# Designing a minibinder for the glycerol-3-phosphate responsive antiterminator

The target is the glycerol-3-phosphate responsive antiterminator from Enterobacteriaceae.

Target sequence: MPLLHLLRQNPVIAAVKDNASLQLAIDSECQFISVLYGNICTISNIVKKIKNAGKYAFIHVDLLEGASNKEVVIQFLKLVTEADGIISTKASMLKAARAEVFFCIHHLFIVDSISFHNIDK

Starting binder: QEIVVLVEVGDGVDPERAAEILRDWKKENPDAKEFLFRRSRGDDPLRIHKFFSTLQKLIDYILNN

Plausible as they may be, all the structures and binding effects here are computed predictions, not measurements.

## 1. Arg47→Leu and His49→Leu

How would you classify the binder replacements Arg47→Leu and His49→Leu: enhancing, neutral or detrimental?

Prediction: Neutral for computed affinity. The starting design remains the running best.

Both positions lie on the binder's third strand, hydrogen bonded through the backbone to target Ala15 and Ile13, respectively. The leucines preserve these bonds and the packing, and Leu49 also reaches target Ala15. Main-chain pairing can accommodate different side chains, which may explain the tolerance.

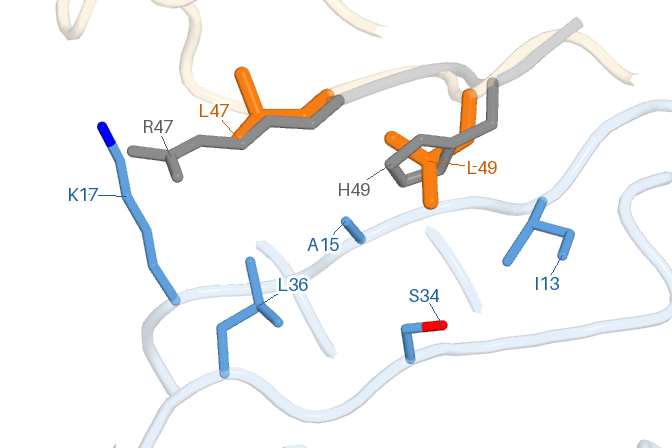
Arg47→Leu and His49→Leu, with old side chains in gray, new ones in orange, and target residues including Ile13 and Ala15 in blue. Each close-up shows one of several predicted models, with close polar atoms joined by dashes; some don't hold up in repeat predictions, and the text doesn't count them.

## 2. Glu2→Pro and Lys50→Arg

Before Glu2→Pro and Lys50→Arg go on the order sheet, do they hurt binding?

Prediction: No, their expected effect is essentially neutral, and the running best stays.

On the binder's first strand, proline rests against target Leu4 as glutamate does. On the third, arginine keeps lysine's charge and likewise only grazes target Pro11.

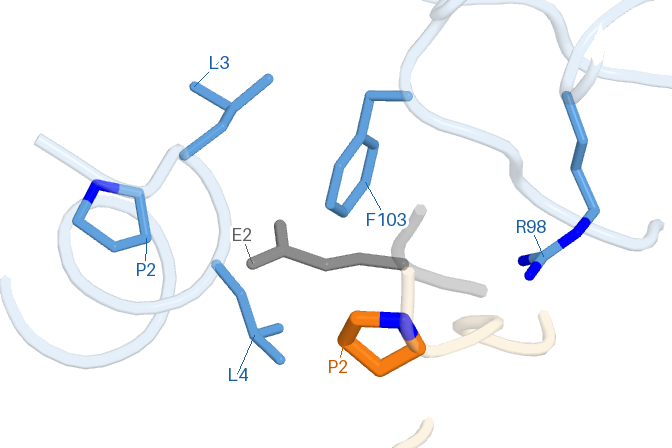
Glu2→Pro, shown with target Leu4, Arg98 and Phe103.

## 3. Val5→Leu and Trp25→His

Which direction does binding move with Val5→Leu and Trp25→His?

Prediction: Modelled binding moves sharply upward. Both replacements enter the running best.

On the first strand, the longer leucine lies against target His106, whereas valine meets target Leu108. In the first helix, histidine maintains tryptophan's contact with target Leu108 using a smaller ring. Binder Ile3, Leu6 and Ala18 gain contacts with target Cys104, Ile105 and Ile110, respectively, while binder Leu46 leaves target Ala25. Strand and helix may settle better together, but this step cannot divide the credit.

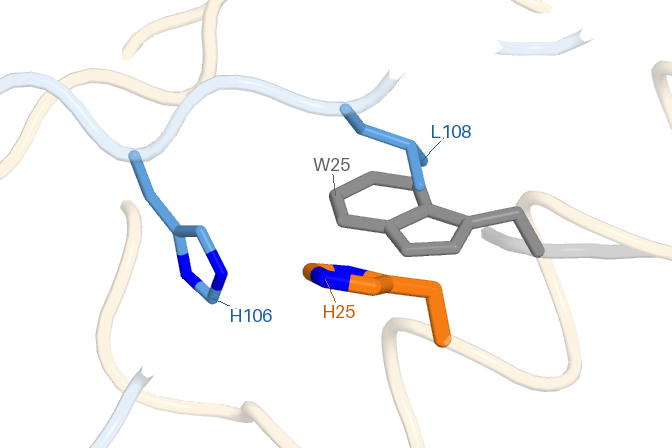
Trp25→His beside target His106 and Leu108.

## 4. Glu2→Leu and Pro45→Met

Should we prioritize Glu2→Leu with Pro45→Met when choosing binders to make?

Prediction: No, computed binding falls steeply, so neither is kept.

In the running best, binder Glu2 touches target Phe103 and pairs with the backbone of target Cys104. Leucine does both and adds target Leu4. In the loop before the third strand, methionine trades proline's backbone bond to target Ala15 for packing against target Val12 and Ala14. Backbone bonds to target Ala15 and Ile13 pass from binder positions 45 and 47 to 44 and 46. That slip could be costly, though neither replacement is tested alone.

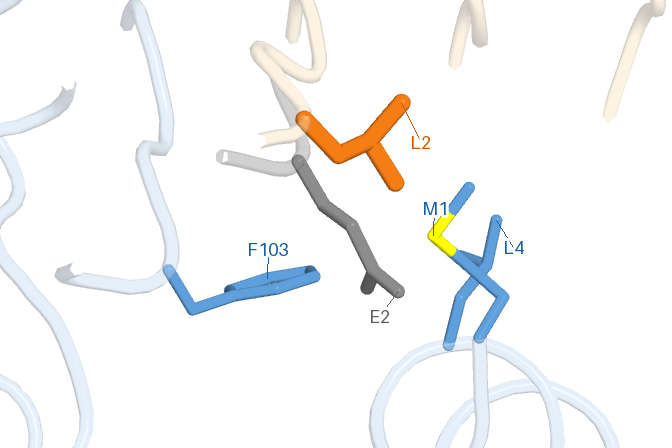
Glu2→Leu with target Met1, Leu4 and Phe103.

## 5. Ser53→Asp

Is Ser53→Asp enhancing, neutral or detrimental?

Prediction: Strongly detrimental to modelled affinity. Serine stays.

Neither side chain at this binder loop position makes lasting contact with the target. Nearby, binder His49 loses its side-chain hydrogen bond to the backbone of target Pro11. The new charge might disturb the binder locally, but the contacts do not explain so large a drop.

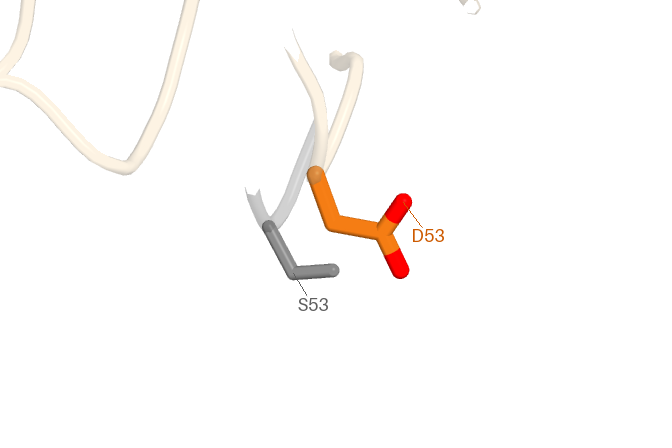
Ser53→Asp, with no target residue near enough to draw.

## 6. Leu6→Ile and Phe51→Asp

Would ordering Leu6→Ile with Phe51→Asp cost us any binding?

Prediction: Yes, binding is expected to suffer badly. The running best is unchanged.

Binder Leu6, on the first strand, nestles against target Ile105 and pairs with the backbone of target His106 and Leu108. Binder Phe51, on the third, leans on target Arg8. The variant cannot be placed reliably on the target, so its contacts are unknown. Branching nearer the backbone at position 6, swapping a ring for a charge at 51, or both could be responsible.

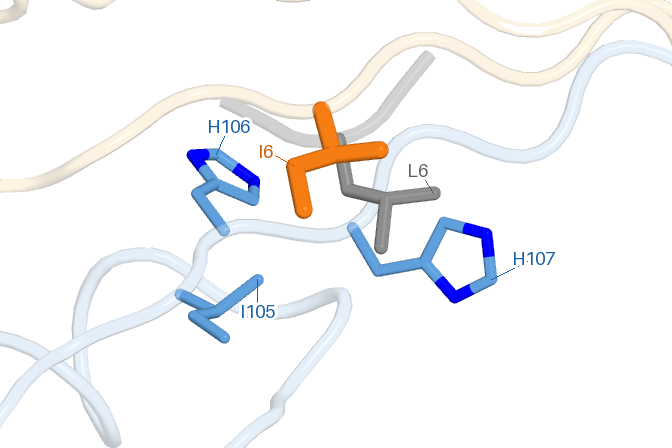
Leu6→Ile alongside target Ile105, His106 and His107.

## 7. Val9→Trp and Arg47→Met

Where does binding go with Val9→Trp and Arg47→Met?

Prediction: Computed binding goes far down, and both are discarded.

Binder Val9, on the first strand, sits against target Ile110, which the bulky tryptophan merely brushes. Binder Met47 still touches target Ala15 but lacks arginine's backbone bond to target Ile13. Binder Pro45 and His49 also lose hydrogen bonds to the target. Poorer packing and loosened strand pairing may both contribute, despite new contacts elsewhere.

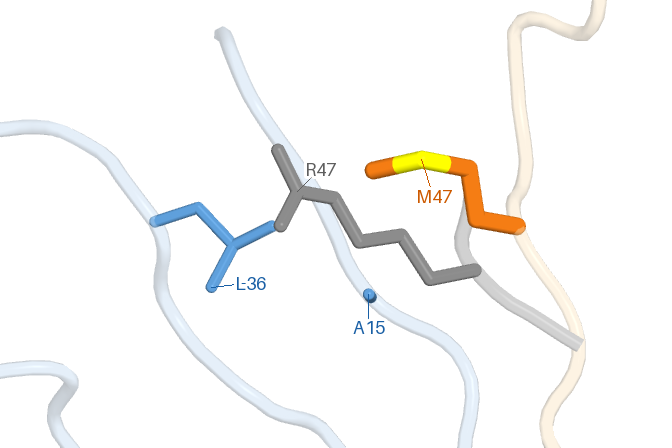
Arg47→Met near target Ala15 and Leu36, with the old binder laid onto the new pose.

## 8. Leu6→Tyr and Glu8→Val

Does a binder carrying Leu6→Tyr and Glu8→Val deserve priority?

Prediction: No, expected binding is much weaker. We keep the running best.

Both first-strand positions retain their backbone bonds, and tyrosine adds packing with target His107. Valine, however, cannot supply glutamate's hydrogen bond to that histidine. Binder Leu36 and Ile48 also lose touch with target Leu7 and Val12. The cause could be the larger ring, the missing polar bond or their combination.

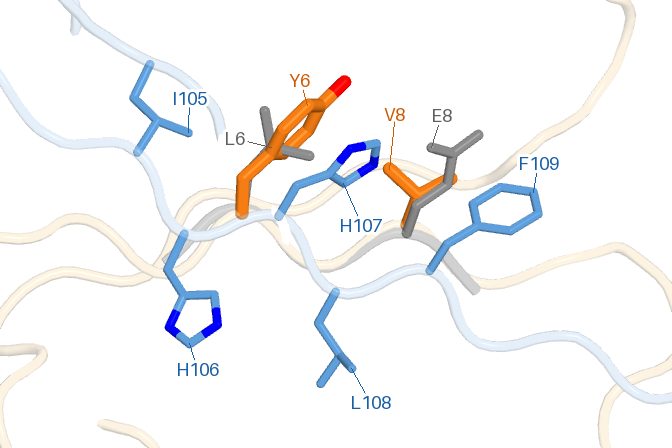
Leu6→Tyr and Glu8→Val along target Ile105 through Phe109.

## 9. Leu5→Val

How should we classify the return to valine, Leu5→Val?

Prediction: Detrimental to computed affinity, so leucine stays.

The shorter valine only skims target His106 and Leu108, where leucine packs against His106. Binder Ala18 also loses target Ile110. Because binder His25 remains, this step shows that leucine contributes in its own right, probably through its longer reach.

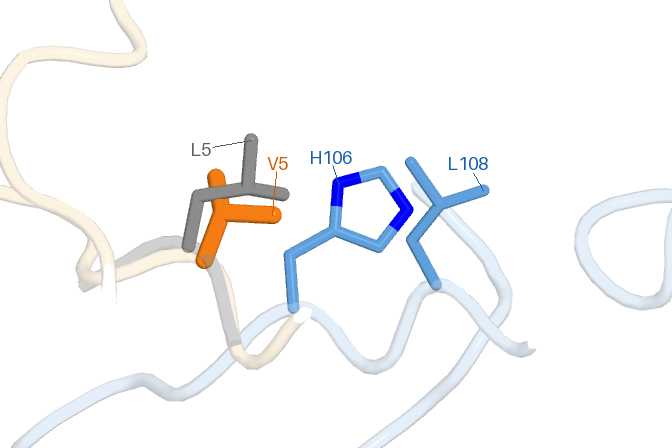
Leu5→Val next to target His106 and Leu108.

## 10. His25→Phe and His49→Met

If we order His25→Phe with His49→Met, does binding suffer?

Prediction: Yes, modelled binding drops greatly. Both histidines are retained.

Phenylalanine hardly reaches target Leu108, the packing partner of binder His25. Binder His49 bonds to the backbone of target Pro11 through both main chain and side chain, whereas methionine pairs with target Ile13 instead. The binder shifts, and its Asp31 loses a salt bridge to target Arg98. Since leucine is tolerated at position 49 in the first step, any need for histidine there may depend on the surrounding design.

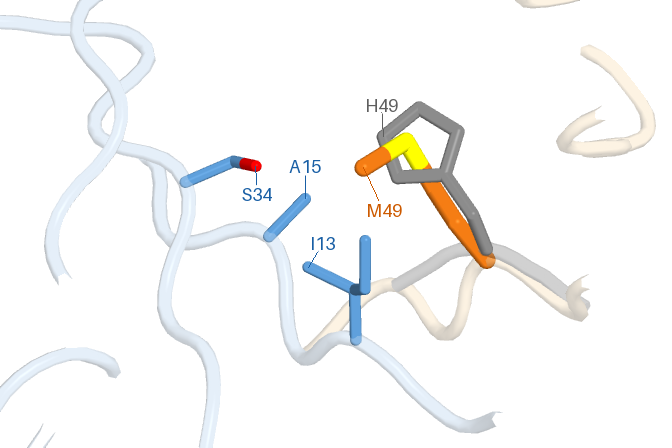
His49→Met near target Ile13, Ala15 and Ser34, with the old binder superimposed on the new pose.

## 11. Pro45→Phe

Which way does Pro45→Phe move binding?

Prediction: Computed binding moves upward. Phe45 joins Leu5 and His25 in the running best.

This loop position keeps its backbone bond to target Ala15, while the ring adds packing against target Ala14 and the target helix residues Ser21, Leu24 and Ala25. Binder Leu46 also gains target Val12. The likely advantage is covering a largely nonpolar patch while preserving the pairing, which the Met45 variant in the fourth step does not do.

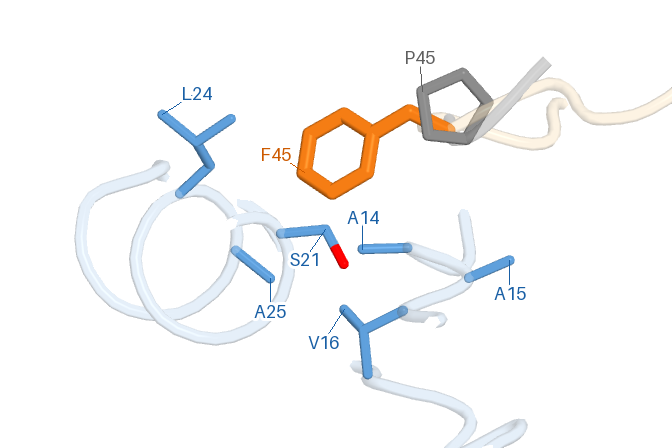
Pro45→Phe among target Ala14, Ala15, Ser21, Leu24 and Ala25.

## 12. Gly10→Lys

Should Gly10→Lys move to the front of the queue?

Prediction: No, expected binding falls a long way. Glycine stays.

At the end of the first strand, lysine keeps glycine's backbone bond to target Ile110 and adds contact with target Val111. Binder Leu46 loses target Cys30, although binder Arg47 no longer sits close to the like-charged target Lys17. These mixed changes do not explain the drop. Perhaps the chain needs glycine's conformational freedom here.

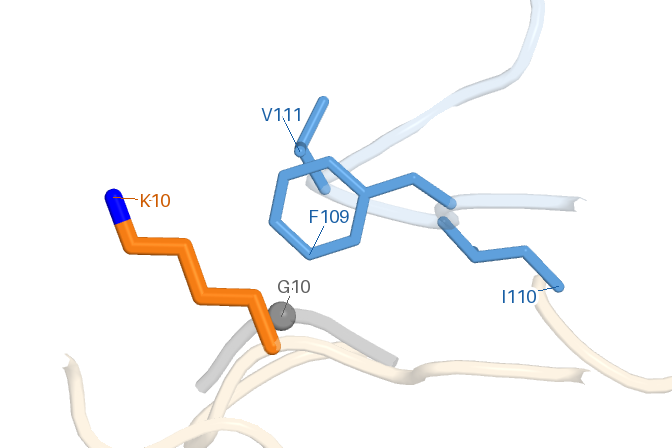
Gly10→Lys beside target Phe109, Ile110 and Val111.

## 13. Val9→Ile and Leu46→Phe

Are Val9→Ile and Leu46→Phe together enhancing, neutral or detrimental?

Prediction: Highly detrimental to modelled affinity. Neither is carried forward.

Isoleucine makes only glancing contact with target Phe109 and Ile110, in place of valine's packing against Ile110. On the third strand, phenylalanine abandons leucine's site at target Val12, Ala14 and Cys30, instead touching target Ala15 and pairing with target Ile13. Binder Phe45 loses its bond to target Ala15 and its contact with target Ser21. Either site may be ill suited to extra bulk.

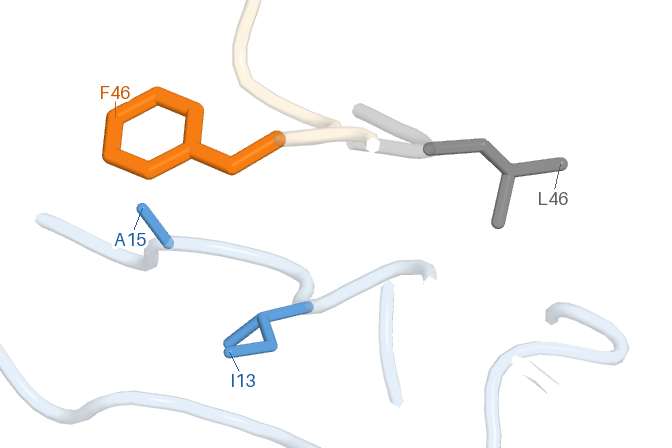
Leu46→Phe near target Ile13 and Ala15, with the old binder overlaid on the new pose.

## 14. Gln1→Tyr and Glu8→Met

Before we order Gln1→Tyr with Glu8→Met, is there any harm to binding?

Prediction: Yes, the computed loss is large. The running best stands.

At the binder's N-terminus, tyrosine keeps glutamine's contact with target Val101 and adds a backbone hydrogen bond to target Arg98. Methionine preserves glutamate's strand pairing but loses the hydrogen bond to target His107, and binder Ser40 leaves target Phe109. Both variants lacking binder Glu8 fare poorly, suggesting that its bond matters, though each carries a second replacement.

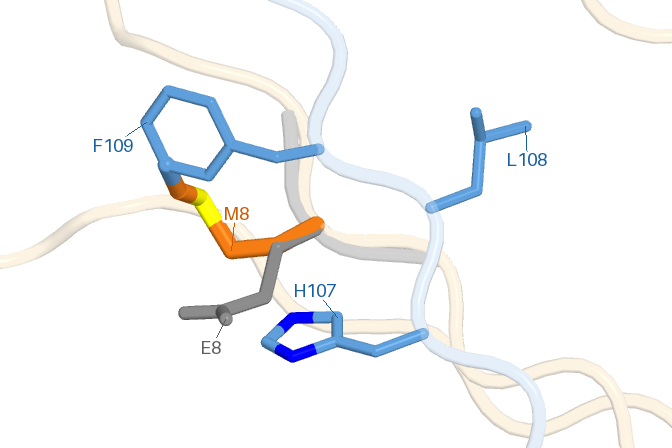
Glu8→Met with target His107, Leu108 and Phe109.

## 15. Leu46→Ile

In which direction does Leu46→Ile take binding?

Prediction: Nowhere much; modelled binding stays about flat, and leucine is kept.

Isoleucine holds target Ala14 but gives up target Val12 and Cys30, and binder Phe45 loses its own contact with target Ala14. Apparently some of this packing is dispensable with a similarly sized aliphatic residue in place.

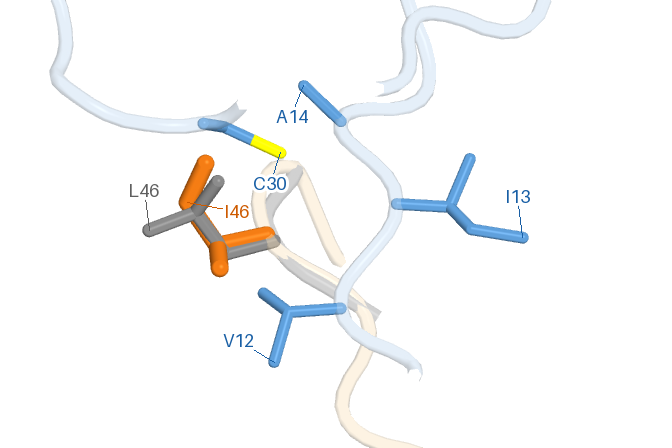
Leu46→Ile among target Val12, Ile13, Ala14 and Cys30.

## 16. Leu6→Met

Would you prioritize making the Leu6→Met binder?

Prediction: No, expected binding falls sharply. Leucine remains.

Methionine retains leucine's backbone bonds and contact with target Ile105, and adds target His107. Yet binder Val9 loses target Ile110, binder Leu36 loses target Leu7, and binder Phe45 loses its bond to target Ala15. Leucine's particular shape may help seat the whole binder, which would also fit the isoleucine and tyrosine variants.

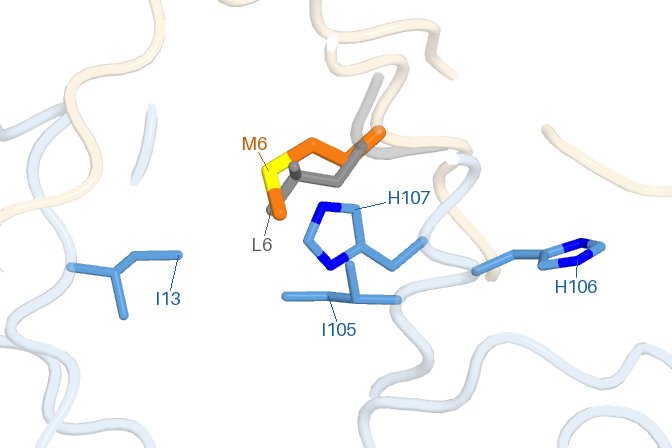
Leu6→Met beside target Ile13, Ile105, His106 and His107.

## What does this target want from a binder?

The overall best carries Val5→Leu, Trp25→His and Pro45→Phe. It has a confidently modelled interface and is predicted to bind far better than the start.

Final binder: QEIVLLVEVGDGVDPERAAEILRDHKKENPDAKEFLFRRSRGDDFLRIHKFFSTLQKLIDYILNN

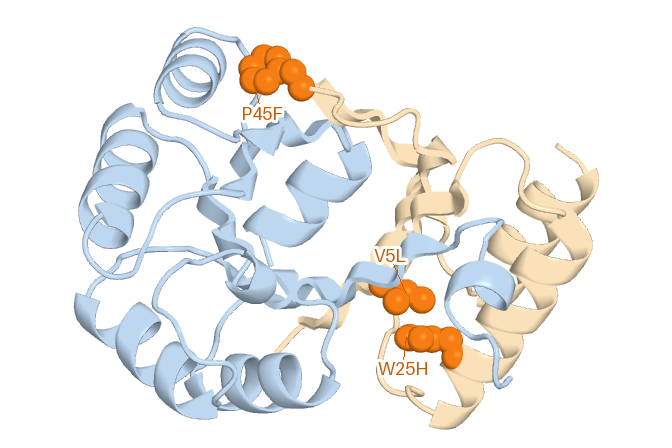
The final complex, with the target pale blue, the binder pale orange and the side chains that differ from the start as orange spheres.

The predictions favor backbone pairing along two stretches of the target. Binder positions 4, 6, 8 and 10 follow target Cys104 to Ile110, while binder positions 45, 47 and 49 pair with target Ala15, Ile13 and Pro11.

On that framework, they favor binder Leu5 reaching target His106, together with binder His25 against target Leu108. They also favor leucine at binder position 6, glycine at 10, and phenylalanine at 45 to cover the patch around target Leu24. Leucine or isoleucine serves at 46. Less certainly, they favor binder Glu8 as a hydrogen-bond partner for target His107, and the compact binder Val9 against target Ile110.

In the binder, the predictions argue against Val5, Met6, Lys10 and Asp53, and against replacements that gain a local contact at the expense of the established strand pairing.